# Designing a minibinder against ribonuclease VapC

The target is ribonuclease VapC from Pseudomonadota.

Target sequence: MTLVVDASVACKWFIAEANTADAEALLVGGSLLLAPDLIVPEVCNVACLKLRRGEIASDQAAAMVDGLPDLFDELVPSVQLAGRAFAIASTLAHPAYDCFYLALAELRGMRLVTADRRLLGRLARTPWARLLVDLGNGAIGTS

Starting binder sequence: DDRELFERAIDLYESLSDSEEDSNREHLSFFLIMVAVKRLMKRREREKAKAVLREYIRFIRRYGSGEESRRRIRKLERLLERIDRED

This is the structural model for those sequences.
């Protein structure tokens, strides 16, 4: 099984938070993991913010930045997704960054695993809802 | 490199105390092992990836305690079994 993963899930690989066990299961569960390459600067920004706030240590932040790409089976160039991401963003009146993840899932016929409650709620009554998987739904990554 | 990541993962685990930060250190240790394993698998170094997993599992069994350690061992054992099957 192949899944698109967003930053809300990927950050749980480095930072012990709610649903950390479910995020760990994705890493070991045999699914191939994809993301748009913009996930890298996105997670880097999270690391910077948490480091400044004293919420993580410097070696933890370094691991987030250095190790993240290796956990993905493919990081898809965002330039390949931009046209479709823009069209989705325009239709939804929604920030474009989230729509790159939706564009990848749509173009590859995959589901997007997310822990972002705002995104799940925002898309619940749209055609894109069927592409979403809530990380807390225990069924993904198991085999 | 993969050996350096493994040694960092072990060092993090060995630095555990009865403090509130132990969960973060265990979690980061697990992450570093997964980075090392994924790098080795991408380089088609399957025997090295399995060796890293076996060594880390042996280490957790010896020094780990509690339900989270047992859950991680089970996850890593399933991964090791899958890699073996795909040989």
């Amino acid at each position: 099984m192949t899944l698109v993963v967003d930053a809300s899930v990927a950050c749980k690989w480095f930072i012990a938070e709610a649903n950390t066990a479910d995020a760990e299961a994705l890493l070991v569960g045999g699914s191939l993991l994809l993301a748009p390459d913009l996930i890298v600067p996105e997670v880097c920004n999270v690391a910077c913010l948490k480091l400044r706030r004293g919420e993580i240590a410097s070696d933890q932040a370094a691991a987030m930045v250095d190790g993240l790409p290796d956990l993905f089976d493919e990081l898809v160039p965002s330039v390949q997704l931009a046209g479709r991401a823009f069209a989705i963003a325009s239709t939804l009146a929604h920030p474009a960054y989230d729509c790159f993840y939706l564009a990848l899932a749509e173009l590859r016929g995959m589901r997007l695993v997310t822990a972002d409650r705002r995104l799940l709620g925002r898309l619940a009554r749209t055609p894109w809802a069927r592409l979403l998987v809530d990380l807390g739904n225990g069924a993904i990554g198991t085999s | 490199d993969d050996r350096e990541l493994f040694e960092r993962a072990i060092d993090l685990y060995e630095s555990l105390s009865d403090s509130e930060e132990d969960s973060n250190r265990e979690h980061l240790s697990f992450f570093l092992i997964m980075v090392a394993v994924k790098r080795l698998m991408k380089r088609r170094e399957r025997e090295k990836a399995k060796a890293v997993l076996r060594e880390y599992i042996r280490f957790i069994r010896r020094y780990g305690s509690g339900e989270e350690s047992r859950r991680r061992i089970r996850k890593l054992e399933r991964l090791l079994e899958r890699i073996d099957r795909e040989d």

Every structure and outcome here is predicted by computer, and none comes from a binding experiment.

## The face along target residues 16 to 30

What happens when R78Q replaces a charged side chain on the binder's helix 4 with a neutral one?

Result: The swap is predicted to be neutral, and the starting design remains the running best. Neither arginine nor glutamine keeps a contact with the target from here. Nearby, binder R71 takes over from binder K75 in a salt bridge with target E24.

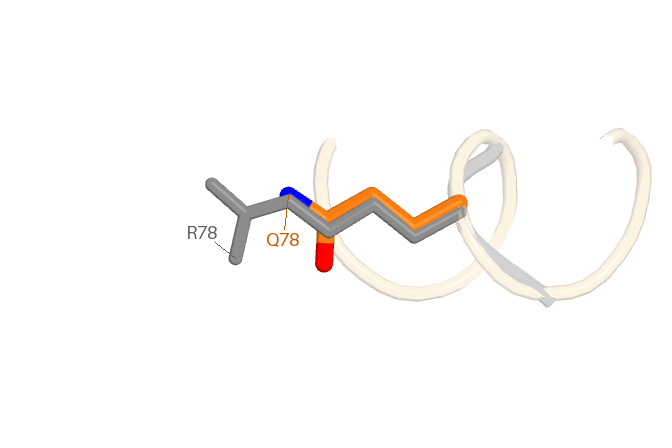
Binder swap R78Q, with the old side chain gray and the new one orange; target residues, blue in close-ups, are too distant to appear. Dashes in these pictures mark polar contacts in a single prediction; the text goes by what most predictions agree on, which may be fewer bonds.

How does the binder fare with N24Q on helix 2 and R72H on helix 4?

Result: This variant ranks higher and becomes the running best. Binder N24 only grazes target A16 and Q60, whereas glutamine, one carbon longer, hydrogen bonds to the A16 backbone and to Q60. At binder position 72, a salt bridge with target E24 becomes a hydrogen bond. The glutamine's reach is a plausible explanation, but the swaps arrive together, so neither can claim the credit.

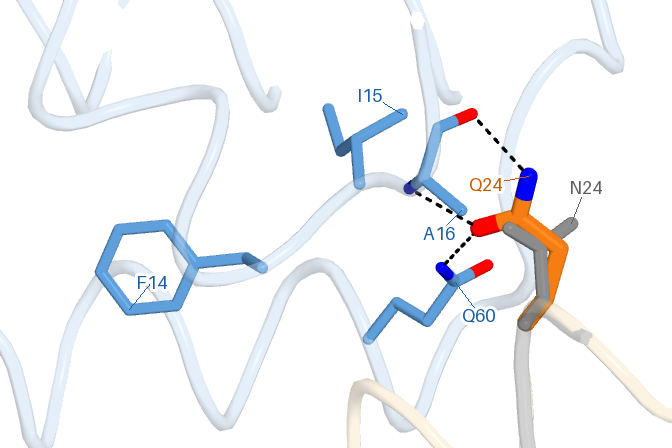
Binder swap N24Q beside target F14, I15, A16 and Q60.

Does it matter where a side chain branches, as with L12I on helix 1 and L79I on helix 4?

Result: Predicted affinity falls, and both leucines stay. Binder position 12 still skims target D59, and position 79 still rests on target V28, so their contacts do not explain the drop. Isoleucine branches next to the backbone and generally suits helices less well than leucine, which may matter at either site.

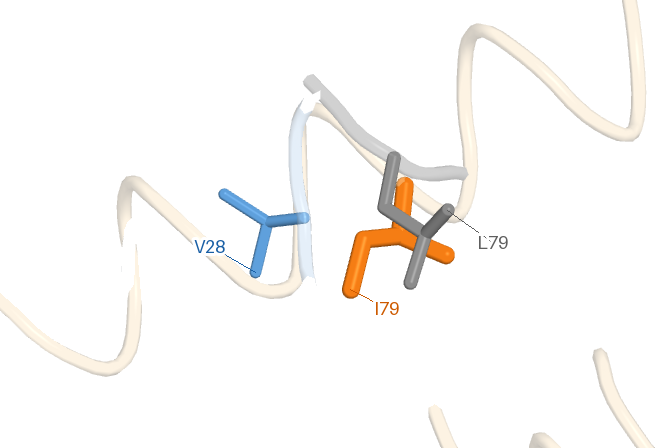
Binder swap L79I beside target V28.

What if L12A shortens that helix 1 leucine while F30Y adds a hydroxyl on helix 2?

Result: The pair comes out behind in the prediction and is dropped. Binder A12 loses the faint contact with target D59, while binder Y30 lies against target E24, as the phenylalanine does. Both variants that replace L12 rank lower, so it may support the binder's fold, but each includes another swap that could be responsible.

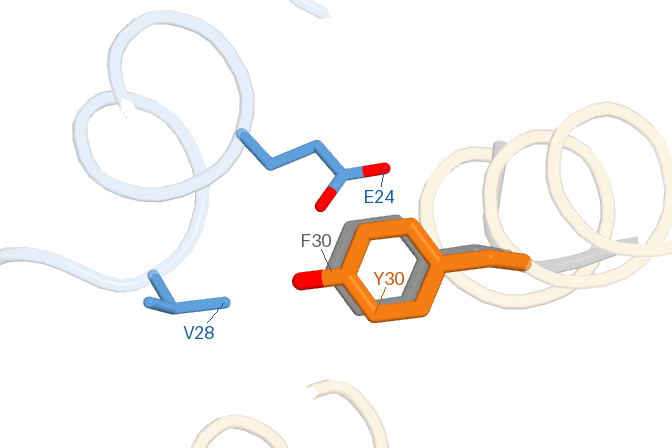
Binder swap F30Y beside target E24 and V28.

What does an aromatic ring do on helix 4, with L79F alone?

Result: The ranking is about the same, and the running best keeps L79. Either side chain covers target V28, although in this variant binder F31 shifts from target F14, G67 and L71 toward E24. Position 79 seems to have room for a larger hydrophobic group without profiting from it.

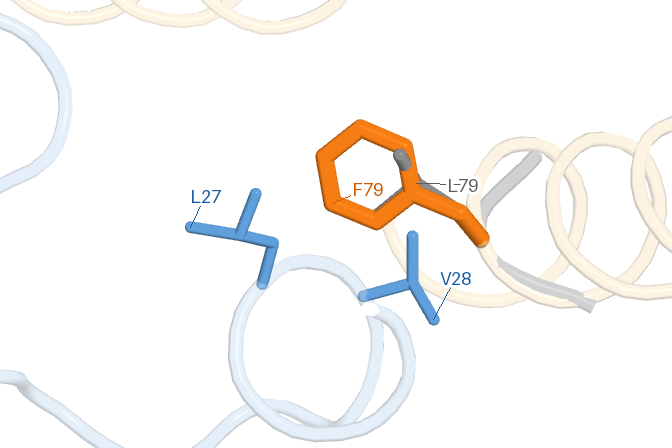
Binder swap L79F beside target L27 and V28.

Where does a variant land with S23W on helix 2 and R82L on helix 4?

Result: It comes out level in the prediction, and neither swap is kept. The tryptophan lies against target A16 and E17, where serine only brushes A16. The leucine gives up the hydrogen bonds from binder R82 to the backbone of target V28 and G29. A gain may cancel a loss, or both may be unimportant.

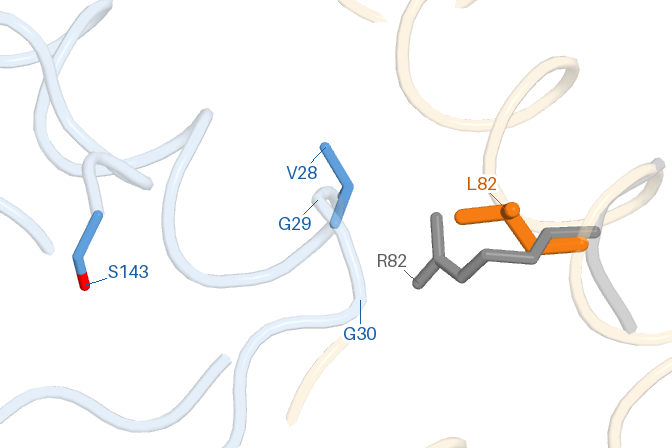
Binder swap R82L beside target V28, G29, G30 and S143.

What follows when F30A trims a helix 2 side chain to a methyl group?

Result: Predicted affinity falls sharply, so F30 stays. Alanine cannot reach target E24, on which the ring rests. Binder H72 also loses its hydrogen bond to E24, and binder H27 moves off target T20. The ring probably both fills space and holds its neighbours in position, doing more than its own contacts suggest.

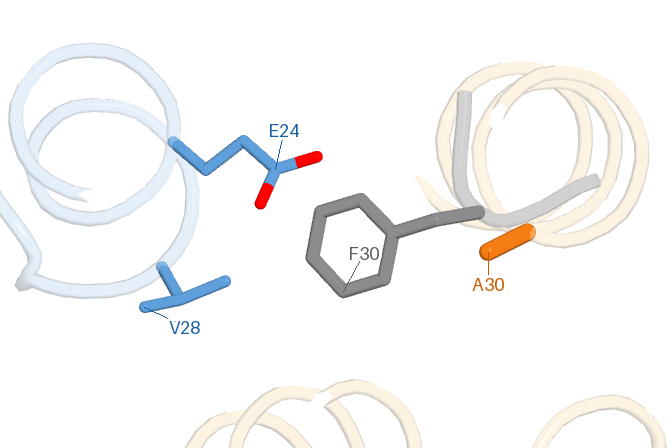
Binder swap F30A beside target E24 and V28.

## The target helices bearing E24 and D70

How does the prediction respond to L32F on helix 2 together with K75Y on helix 4?

Result: The variant is a better predicted binder, and both swaps join the running best. Binder F32 settles onto target A63, which leucine hardly reaches. Binder Y75 forfeits the lysine's salt bridge with target E24 but keeps the hydrogen bond to the A21 backbone and the packing against E24, A25 and V28. Broad rings may suit these surfaces because small alanines leave room for them, though the contribution of each swap is unknown.

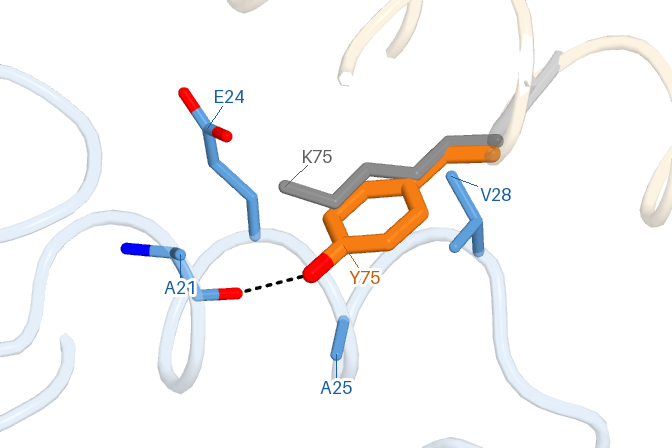
Binder swap K75Y beside target A21, E24, A25 and V28.

Suppose K42Y puts a tyrosine on helix 2 while Y75I takes one off helix 4: what then?

Result: This variant ranks lower and is set aside. Binder K42 hydrogen bonds to the backbone of target D70 and F72, and tyrosine finds no lasting contact in its place. Binder I75 keeps target V28 but lets go of A21, E24 and A25. Both swaps remove hydrogen bonding to the target's backbone, so either could account for the decline.

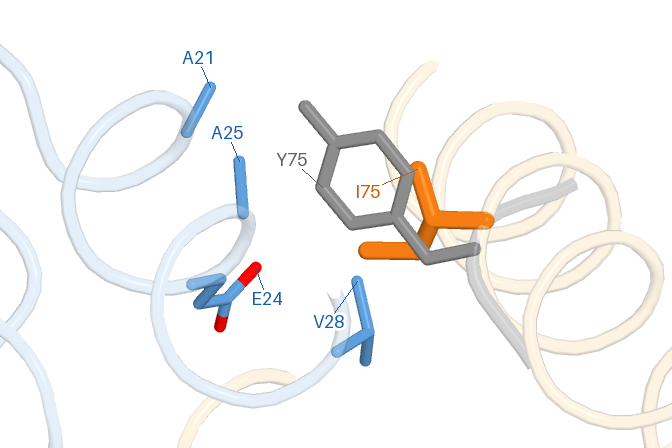
Binder swap Y75I beside target A21, E24, A25 and V28.

What is the effect of rearranging charge with E14R on helix 1 and R78Q on helix 4?

Result: Predicted affinity holds about steady, and the running best is unchanged. Neither binder position engages the target consistently, before or after. As with R78Q alone, charge appears to count for little where it has no partner.

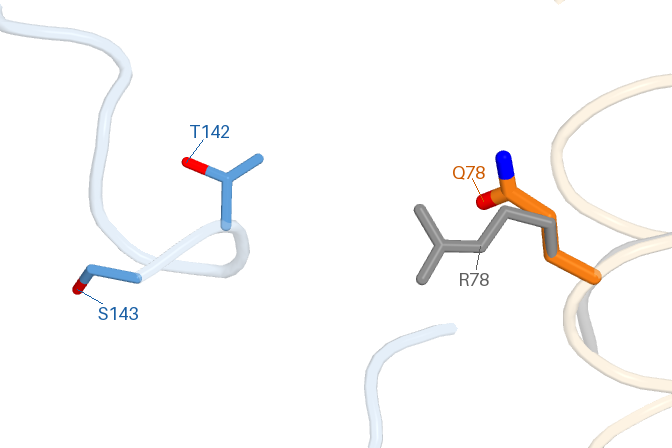
Binder swap R78Q with target T142 and S143.

And what of changing the charges on helix 2, with R39E and K42I?

Result: The combination is predicted to be strongly deleterious and is discarded. Binder R39 forms a salt bridge with target D70, whereas glutamate sets a negative charge beside that acid. Isoleucine's side chain cannot replace the hydrogen bonds from binder K42 to the backbone of target D70 and F72. Binder V35 also slips off target G67. Repulsion and lost bonds probably both contribute, in shares this variant cannot separate.

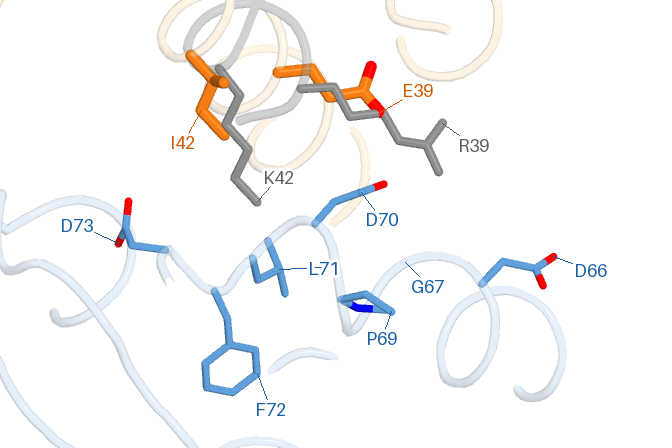
Binder swaps R39E and K42I beside target residues including G67, D70, L71 and F72.

What does a proline do in helix 2, as in S23P?

Result: The variant ranks about level, and S23 is retained. Serine and proline alike just brush target A16. Proline often disrupts helices, but this position lies toward the start of helix 2, where it may be easier to accommodate.

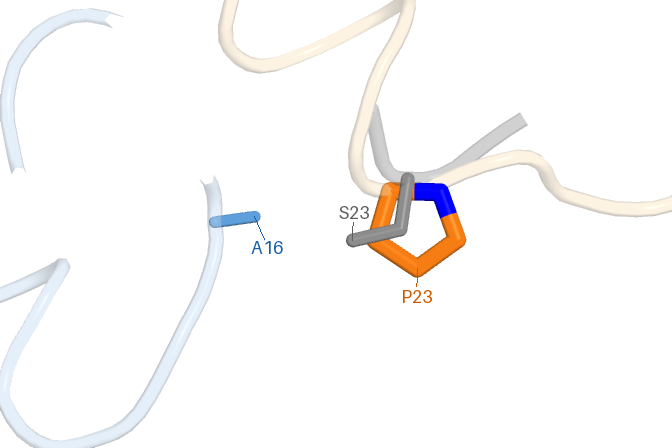
Binder swap S23P beside target A16.

How does moving a ring along helix 2 turn out, with F32I and M34F?

Result: This is a poorer predicted binder, so the running best stands. Binder I32 loses target A63. Binder F34 keeps the methionine's contacts with target L27 and V28 and adds L71, while binder K38 trades a hydrogen bond to the L27 backbone for a salt bridge with target D73. The cost could come from uncovering A63 or from fitting a rigid ring where flexible methionine sits.

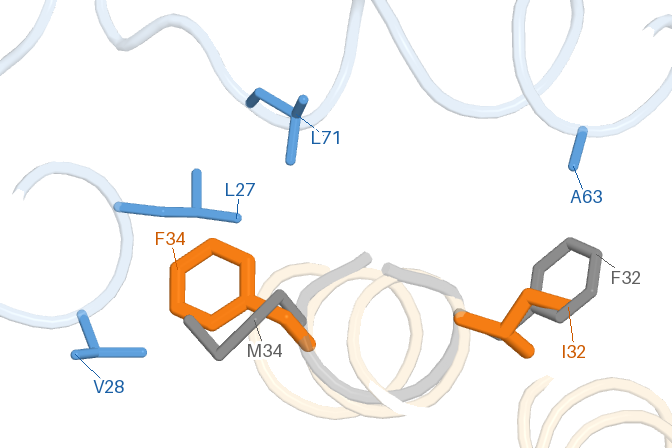
Binder swaps M34F and F32I beside target L27, V28, A63 and L71.

## The interface margins and the patch around target F14

What comes of reversing a charge on helix 1 with R8E?

Result: The prediction hardly moves, and the swap is not carried forward. Binder R8 has only a glancing contact with target A63, and glutamate has none that persists. That contact seems too marginal to matter.

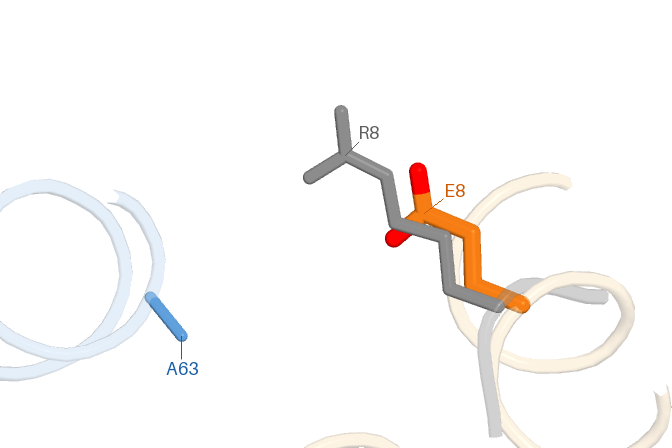
Binder swap R8E near target A63.

What about introducing a charge on helix 4 with L76K?

Result: The variant ranks far lower, and L76 stays. The leucine only grazes target V28 and the lysine makes no stable contact, which is too small a difference to explain the outcome. Binder L76 may instead pack within the binder, holding its helices together in a place where a charge would be costly to bury.

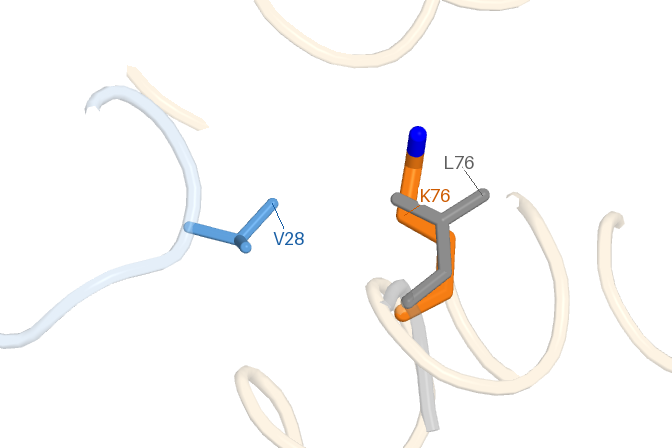
Binder swap L76K near target V28.

How does the design respond when H27V puts a small nonpolar side chain on helix 2?

Result: Predicted affinity rises, making this the running best. Binder H27 hydrogen bonds to target E24 and to the backbone of K12 and W13. Valine gives up those bonds and covers a smaller patch, target F14, A16 and T20, while binder Q24 gains a hydrogen bond to the F14 backbone. The histidine's backbone bonds come and go in earlier variants without tracking the ranking. Perhaps they do not repay the cost of taking a polar ring out of water, a cost valine avoids.

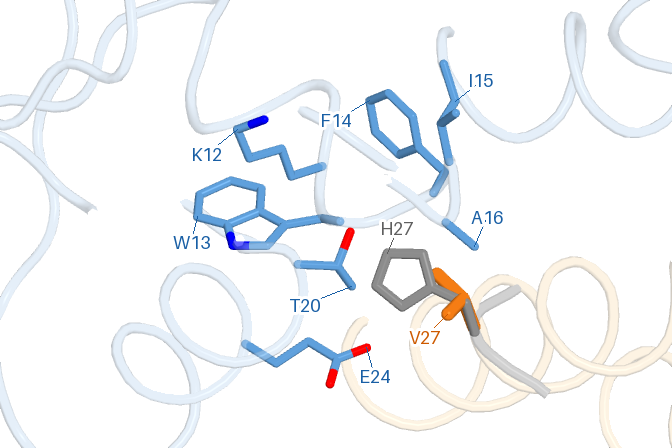
Binder swap H27V among target K12, W13, F14, I15, A16, T20 and E24.

Does a charge reversal on helix 4, E81R, change anything?

Result: It is predicted to be neutral, and the running best keeps E81. Neither side chain holds a contact with the target, consistent with a position that faces solvent.

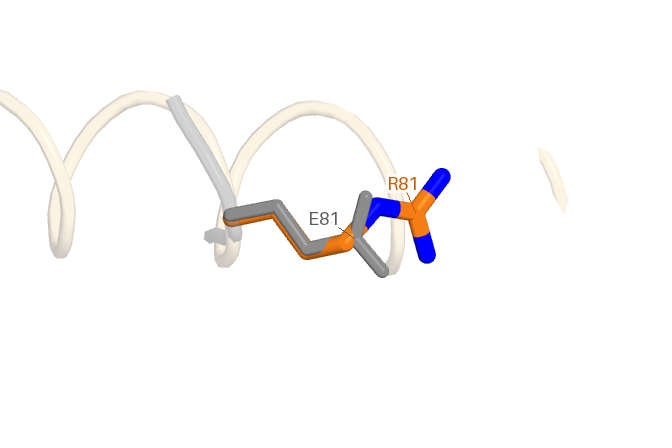
Binder swap E81R, with no target residue near enough to be drawn.

## The interface as a whole

The best design overall carries N24Q, H27V, L32F, R72H and K75Y. It ranks far higher than the starting design, and its interface is predicted with confidence.

Final binder sequence: DDRELFERAIDLYESLSDSEEDSQREVLSFFFIMVAVKRLMKRREREKAKAVLREYIRFIRRYGSGEESRRHIRYLERLLERIDRED

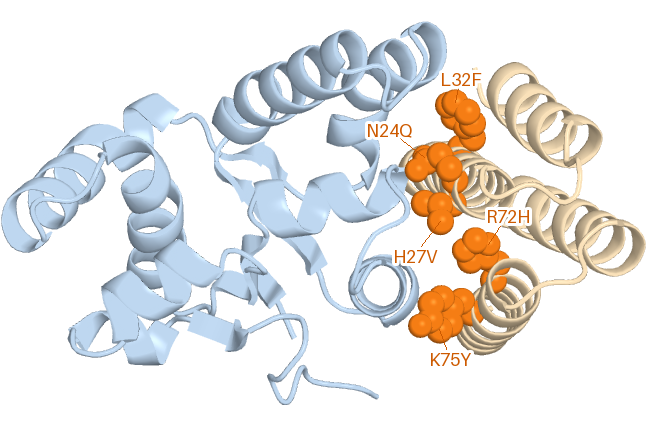
The final complex, with the target pale blue, the binder pale orange and the side chains that differ from the start as orange spheres.

What, then, does this target want from a binder? The predictions favor a hydrophobic face on helix 2. Binder F31 lies among target W13, F14, A63, M64, G67 and L71, flanked by binder L28, M34 and V35, though no variant tests these positions singly. Single swaps do support a compact nonpolar residue at binder position 27 and a large one, phenylalanine, at 30. Paired swaps point to aromatic rings at binder position 32, over target A63, and at 75, over target A25 and V28. Binder position 79 accepts leucine or phenylalanine against V28.

Around that face, the predictions favor polar side chains that reach a partner. Binder Q24 bonds to the backbone of target F14 and A16, binder R71 and H72 meet target E24, and the positive binder residues R39 and K42 engage target D70 and the backbone beside it.

The changes to avoid are shrinking binder F30 to alanine, putting lysine in place of binder L76, and replacing the positive pair near target D70 with an acid and a hydrophobic residue. The swaps tried at binder positions 8, 14, 23, 78 and 81 leave predicted affinity about where it is, making these the likeliest places to tolerate variation.